Biochemist: What surface does this minibinder cover? Its target is a DUF4376 domain-containing protein from an unclassified Massilia.

Target sequence: MQFYRLRDGTLPNVHEIRQQNPGIGIPDTPDDLSMYGYEPFLDSSAPAVGEGQSVVRRAPKRSAQGVWDWTWDIVERSEQEIEAEECAREEAKREVAKAARAARVAGIQVTTKAGNAYDGDEVSQGRMARAIVALQAAGVPSVRWVLADNSVISATVADLAEALALAGAAQAAMWVIQP

Starting binder: SILESVDLVLEWQDVVEEYHDAAESGDADEERLKELKQEAKELFSKIRKYFDNEQLKPFEKALKNL

Predicted complex (target, then binder):
């Protein structure tokens, strides 16, 4: 919550007003601080503008009720400003698409011919790859593995290799979803 | 063997991801993108021998949109 300080036009919050007035019991949501030289400040968001327009924030003005708020000029945007906004909008779209893809990858599950349903996110794929290498090097045919439903099996090298391959394909297919 | 199929799929995945990274960044020209697309198709032709039609659906989906 901000106030307009009549003395200098600064915009303190309640915490700052308490520091400026030590020894006064100022509540968290004060009703009236006008006796100490502060009036309410709304801090409204900038108005919406049409294509090719921008807003310039101007000095606060006081209403008849003693409430202050920003004033705004609406001006024609330059070609550089229009291009910058379009670039920013496209970047925001790319960030949303990246987040959506990451969420889809995190949810990958794959089922092998043996009927085992594995988690297939990037971390699980790394664990599968490391397990396959370790099992082959040690000559060990299987390892304990926690499936997507939290059941535990003795997973073979062949089953893990199939799961890893299917998970990799599923992840590659997630590019189709991005614009 | 199934292990051969894993090696092929990992290589295929690397190629597909390289295609999308290059296309998004604008680093590669059209000839490079065509080479990557062709390589992905060639790898897929080898991969398909190891999987049934339902398992191949994610591969086909990914290739359709290169």
């Amino acid at each position: 919550m901000q106030f307009y300080r009549l003395r200098d036009g600064t915009l303190p919050n309640v915490h700052e007003i308490r520091q400026q007035n030590p020894g006064i019991g100022i509540p968290d949501t004060p009703d009236d601080l006008s006796m100490y030289g502060y009036e309410p400040f709304l801090d409204s968001s900038a108005p919406a503008v049409g294509e090719g327009q921008s807003v310039v924030r101007r000095a606060p003005k006081r209403s008849a009720q003693g409430v202050w708020d920003w004033t705004w000029d609406i001006v024609e945007r330059s070609e550089q400003e229009i291009e910058a906004e379009e670039c920013a909008r496209e970047e925001a779209k790319r960030e949303v698409a990246k987040a959506a893809r990451a969420a889809r990858v995190a949810g990958i599950q794959v089922t092998t011919k043996a009927g085992n349903a594995y988690d297939g996110d990037e971390v699980s794929q790394g664990r599968m790859a490391r397990a396959i290498v370790a099992l082959q090097a040690a000559g060990v045919p299987s390892v304990r593995w926690v499936l997507a439903d939290n059941s535990v099996i003795s997973a073979t090298v062949a089953d893990l290799a199939e799961a890893l391959a299917l998970a990799g394909a599923a992840q590659a297919a997630m590019w189709v979803i991005q614009p | 063997s199934i292990l051969e199929s894993v090696d092929l799929v990992l290589e295929w995945q690397d190629v597909v991801e390289e295609y999308h990274d290059a296309a998004e960044s604008g680093d590669a020209d059209e000839e490079r993108l065509k080479e990557l697309k062709q390589e992905a198709k060639e790898l897929f032709s080898k991969i398909r021998k190891y999987f049934d039609n339902e398992q191949l659906k994610p591969f086909e989906k990914a290739l359709k949109n290169l």

Structural biologist: Mainly an alanine-rich target helix, from about A158 to A173, and the stretch after it containing W175 and V176. Binder helices 1 and 3 lie against this surface. All the structures and outcomes here come from computation, and none has been checked by experiment.

Biochemist: Take E24->D first. What does binder E24 touch?

Structural biologist: From helix 1, it grazes target R94 and W175. The swap is predicted to be harmless, with no real gain. D24 still brushes W175, and such marginal contacts probably matter little. The starting design remains the running best.

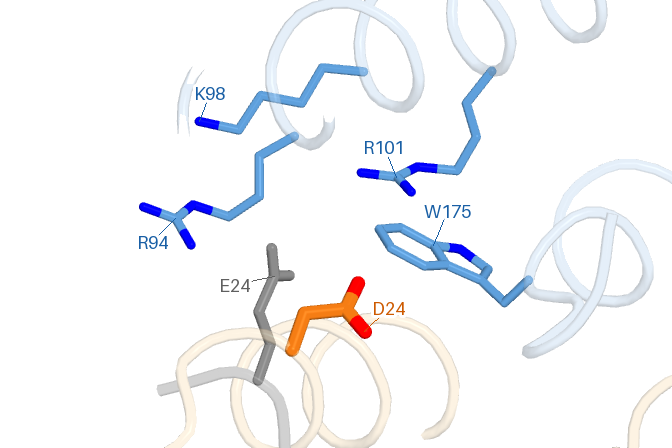
E24->D near target R94, K98, R101 and W175, with the old side chain gray, the new one orange and target residues blue. These views use one predicted model apiece and draw its polar contacts as dashes; a bond that most other predictions lack is treated as absent in the text.

Biochemist: And V9->K, where the helix 1 valine rests on target A165?

Structural biologist: That is predicted to be harmful, and the variant has no reliable docked position. A long, charged lysine probably fits poorly against a small nonpolar alanine. V9 stays.

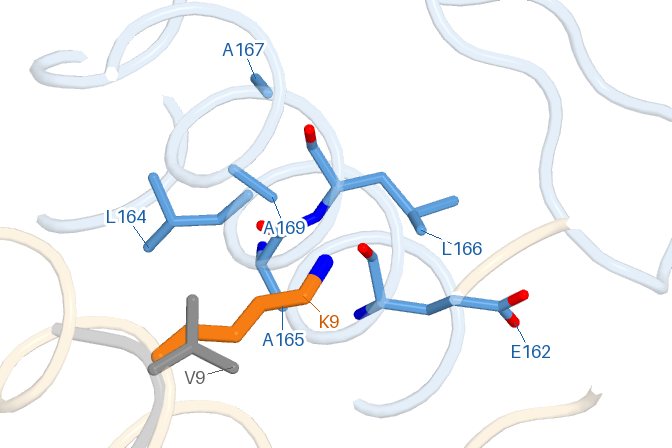
V9->K, overlaid on the earlier pose, by target L164, A165 and L166.

Biochemist: Binder F51, in a loop, also meets target A165. What about F51->E?

Structural biologist: The prediction is again harmful, with no dependable placement. Glutamate likely removes nonpolar cover from A165 while bringing negative charge near target E162. F51 is kept.

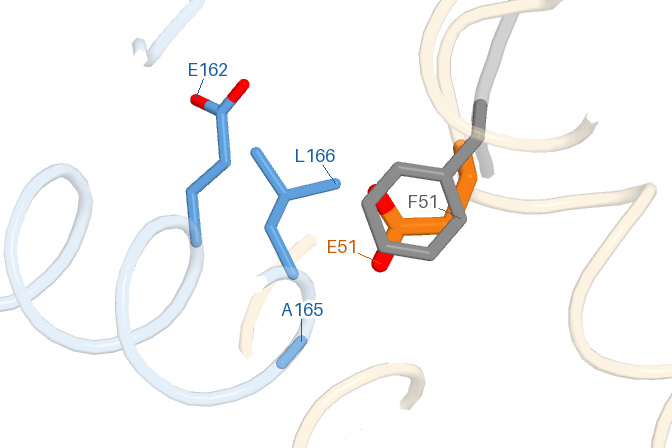
F51->E, overlaid on the earlier pose, near target E162, A165 and L166.

Biochemist: How about L3->E + Q55->L?

Structural biologist: L3 in helix 1 contacts target Q136, while Q55 in helix 3 hydrogen-bonds to target E162 and leans on L166. The pair is predicted to be harmful and is dropped. The binding arrangement becomes uncertain. Leucine cannot make that hydrogen bond, and glutamate is a poor substitute for a greasy side chain, but either swap could be responsible.

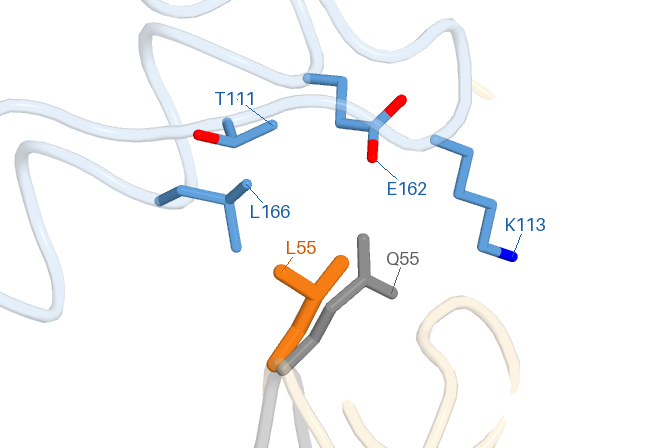
Q55->L, overlaid on the earlier pose, among target T111, K113, E162 and L166.

Biochemist: What of V9->G + F59->M? V9 covers target A165, and F59 in helix 3 covers A169.

Structural biologist: Together they are predicted to be harmful, so neither is kept. No convincing complex emerges. Glycine removes a side chain and tends to loosen helices, while methionine trades a rigid ring for a flexible chain. Both could cost packing.

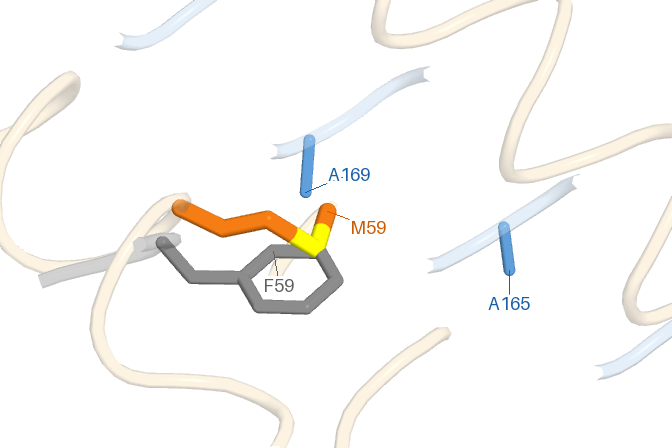
F59->M beside target A165 and A169.

Biochemist: And Y50->Q + N65->Y?

Structural biologist: Y50 in helix 2 has no lasting target contact, and N65 in helix 3 touches target V176. This variant is predicted to be harmful too, and cannot be placed with confidence. Y50 might support the binder's fold, or a tyrosine at 65 might crowd the target. We still have the starting design.

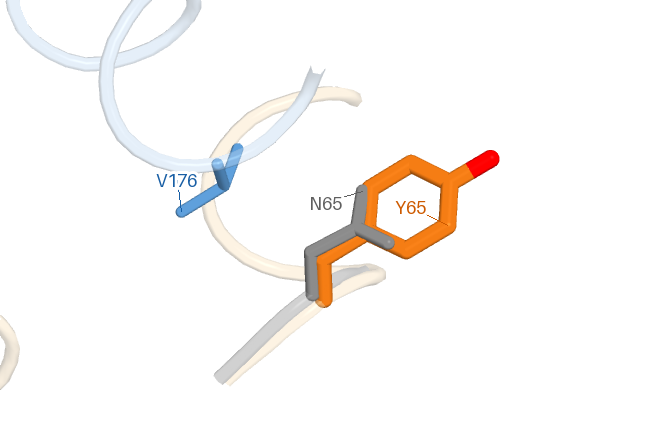
N65->Y next to target V176.

Biochemist: Binder H20, in helix 1, lies against target W175. What does H20->V do?

Structural biologist: It is predicted to be harmless, leaving things about level. Valine also meets W175, and binder L66 picks up target V176. The tryptophan apparently accepts more than one kind of neighbour, but without a gain H20 stays.

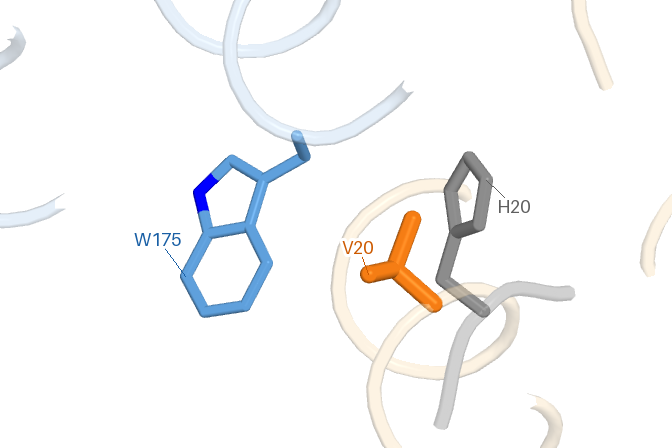
H20->V beside target W175.

Biochemist: What happens with W12->F + K61->I?

Structural biologist: W12 in helix 1 spans target A169 and A172, and K61 in helix 3 touches V176. The pair is predicted to be very helpful and becomes the running best. F12 sits on A172 and I61 on A173. Binder I2, L3 and V9 also gain contacts with target A161, V157 and G168, respectively. A smaller ring and a nonpolar replacement for lysine may let the helices settle better over the alanines, though neither swap can be credited alone.

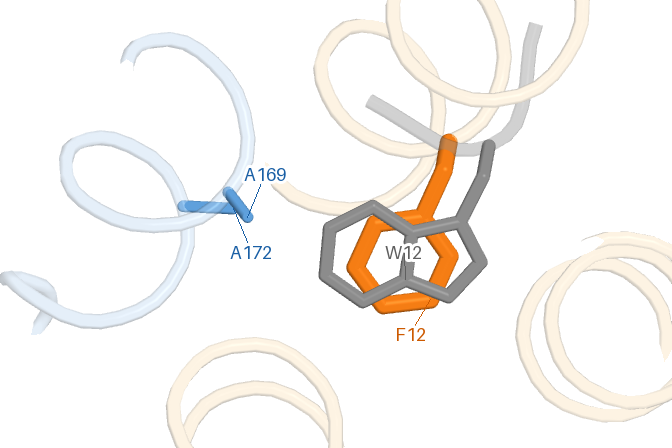
W12->F with target A169 and A172.

Biochemist: On that new background, how does Q13->E fare?

Structural biologist: Q13 in helix 1 lies against target G168 and Q171, hydrogen-bonding to the latter. The swap is predicted to be harmful. E13 keeps G168 but loses Q171, and binder I2, L3 and F51 shed contacts too. Glutamine can donate a hydrogen bond where charged glutamate cannot, which may be why Q13 is preferred.

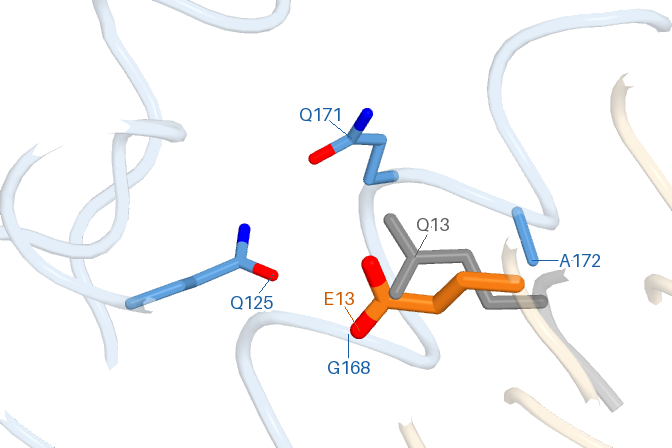
Q13->E among target Q125, G168, Q171 and A172.

Biochemist: And V16->T + E17->D? In helix 1, V16 touches target A172 and E17 touches W175.

Structural biologist: The prediction is strongly harmful, with no trustworthy docking, so both are discarded. Threonine puts a hydroxyl into a nonpolar contact, and aspartate has less reach and suits helices less well. This variant cannot separate those costs.

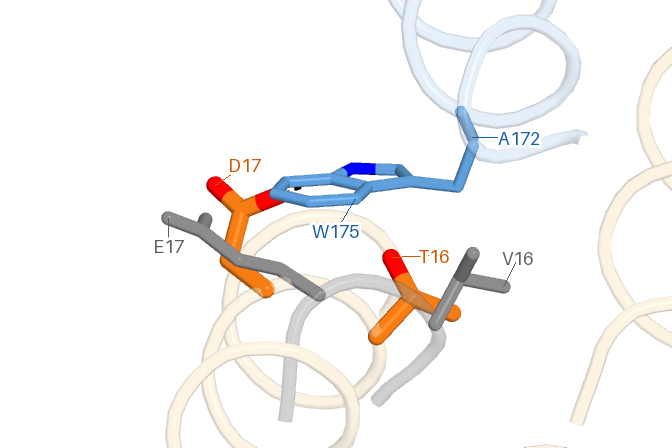
V16->T + E17->D near target A172 and W175.

Biochemist: What about A62->G, where the helix 3 alanine meets target A172?

Structural biologist: Removing that methyl group is predicted to be very harmful, and the binder finds no clear position. It probably fills a snug space between the helices, and glycine may weaken helix 3 as well. A62 stays.

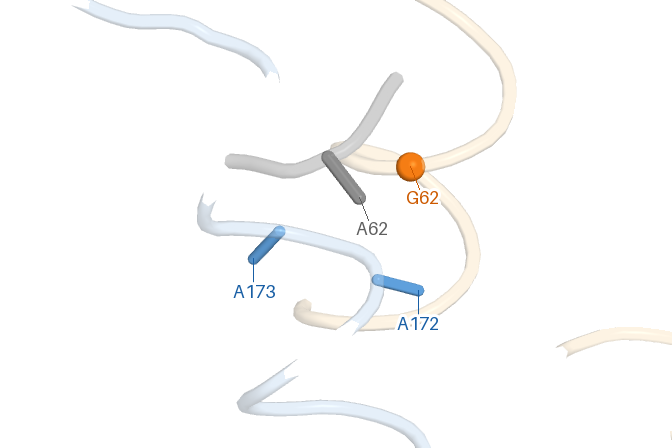
A62->G facing target A172 and A173.

Biochemist: Binder E60, in helix 3, makes no persistent target contact. What comes of E60->R?

Structural biologist: It is predicted to be helpful, and joins F12 and I61 in the running best. R60 has no persistent target contact either, so the contacts don't explain the gain. Changing the charge balance of this acidic binder is one possibility.

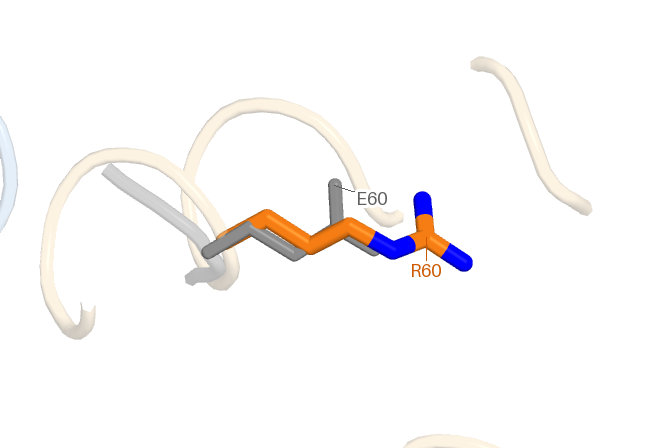
E60->R, with no target residue close enough to draw.

Biochemist: And I61->M, at the binder position now covering target A173?

Structural biologist: That swap is predicted to be very harmful, so I61 remains. Methionine still reaches A173, which leaves the cause unclear. Perhaps the compact, branched isoleucine holds the contact more firmly than a flexible chain does.

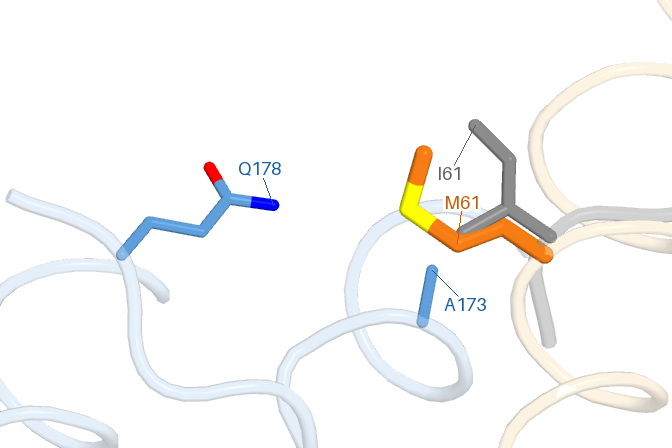
I61->M near target A173 and Q178.

Biochemist: What about E54->A, in helix 3, where the glutamate has no regular target partner?

Structural biologist: The change is predicted to be harmful, and E54 is retained. Alanine has no regular partner either, so the interface offers no explanation. Like position 60, this one seems to matter indirectly.

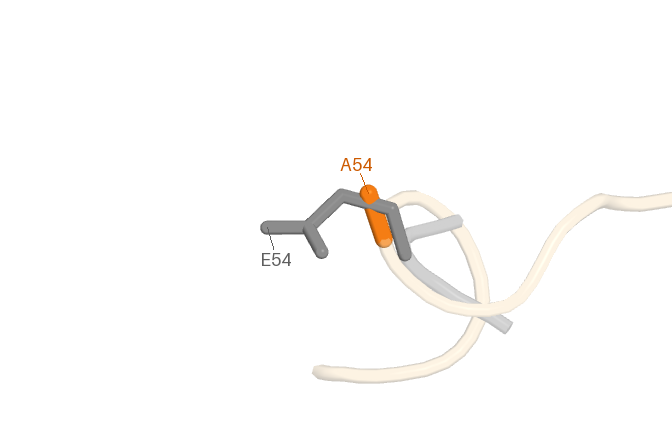
E54->A, with no target residue near enough to show.

Biochemist: How does E24->L + N65->D turn out?

Structural biologist: In the running best, E24 forms a salt bridge with target R101, while N65 skims A173, W175 and I177. The pair is predicted to be severely harmful and is set aside. L24 lies on W175 and D65 on V176, and binder L3 loses target V157. Giving up the salt bridge could hurt, as could placing a charge beside valine, but their shares are unknown.

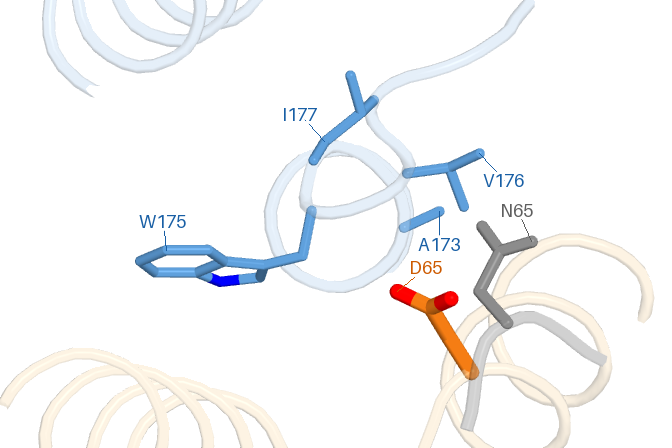
N65->D among target A173, W175, V176 and I177.

Biochemist: And E17->D alone, shortening the binder side chain that rests on target W175?

Structural biologist: By itself it is predicted to be harmful. D17 keeps that contact and even adds a hydrogen bond to W175, so an extra bond does not guarantee a better design. Aspartate's poorer fit in a helix may outweigh it. This swap may also account for some of the earlier loss with V16->T. E17 stays.

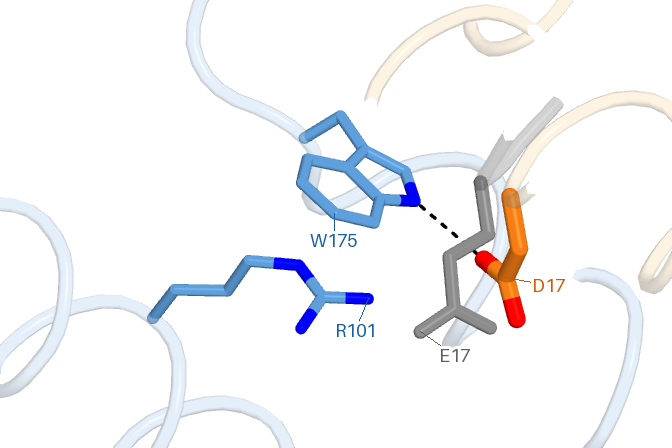
E17->D near target R101 and W175.

Biochemist: What does P58->N do? That helix 3 proline touches target A169.

Structural biologist: The swap is predicted to be helpful and enters the running best. N58 reaches A169, A170 and A173. Helix 1 contacts rearrange too: I2 trades target E162 for V157, L3 trades V157 for V133, and V6 trades A161 for I132. Asparagine likely helps by covering more of the alanine surface, and perhaps by restoring the backbone hydrogen-bond donor that proline lacks.

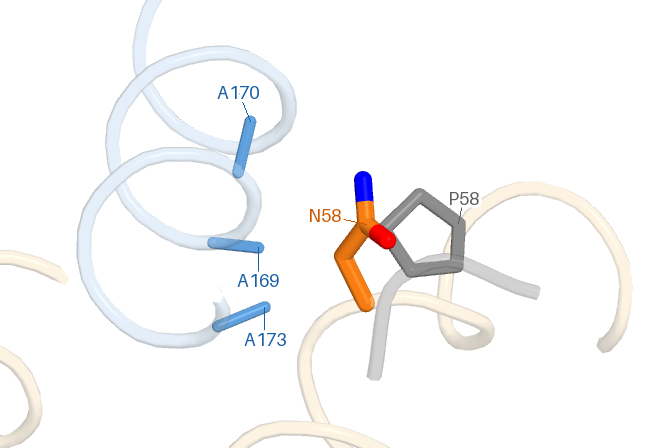
P58->N alongside target A169, A170 and A173.

Biochemist: And A62->K, with the binder alanine now against target A172 and A173?

Structural biologist: Lysine there is predicted to be highly harmful, leaving no credible bound arrangement, so A62 is kept. It is probably too long and too charged for the space. With glycine also faring badly, the site seems to need a small side chain.

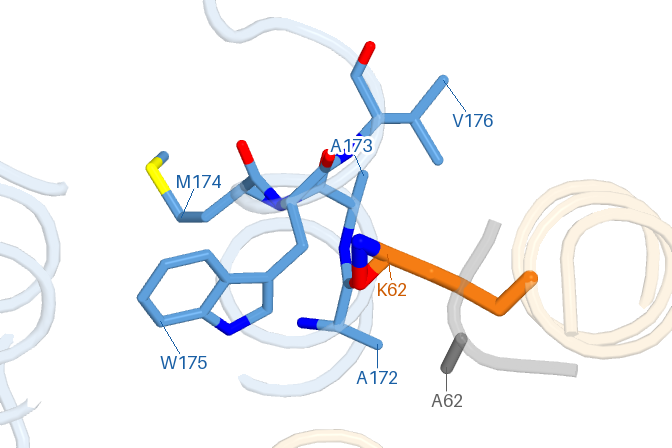
A62->K by target A172, A173, M174, W175 and V176.

Biochemist: Which design is best overall?

Structural biologist: The one carrying W12->F + P58->N + E60->R + K61->I. It is predicted to be far better than the start, and its interface is modelled with confidence.

Final binder: SILESVDLVLEFQDVVEEYHDAAESGDADEERLKELKQEAKELFSKIRKYFDNEQLKNFRIALKNL

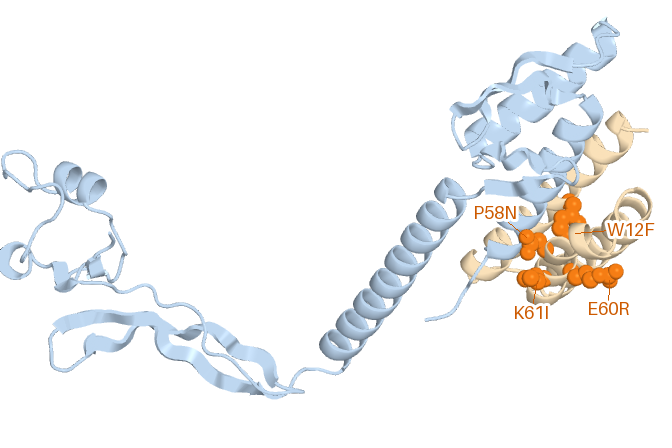
The final complex, with the target pale blue, the binder pale orange and side chains that differ from the start as orange spheres.

Biochemist: So what does this target want from a binder?

Structural biologist: The predictions favor close, mostly nonpolar cover of its alanine-rich helix. Binder V9, F51 and F59 cover target A165, while F12, V16 and A62 meet A172, and I61 sits on A173. Position 62 suits alanine, 61 prefers isoleucine to methionine, and 58 prefers asparagine to proline. At the start of helix 1, the hydrophobic I2, L3 and V6 reach target V157, V133 and I132.

Polar contacts border this core. In the final model, binder Q13 hydrogen-bonds to target Q125, Q55 to E162 and N65 to the A173 backbone, while D52 pairs with K113 and E17 rests on W175. Away from the target, R60 and E54 are favored for reasons the contacts don't reveal. Positions 20 and 24 tolerated valine and aspartate in the starting design. The predictions argue against lysine at 9 or 62, glutamate at 13 or 51, glycine at 62 and aspartate at 17.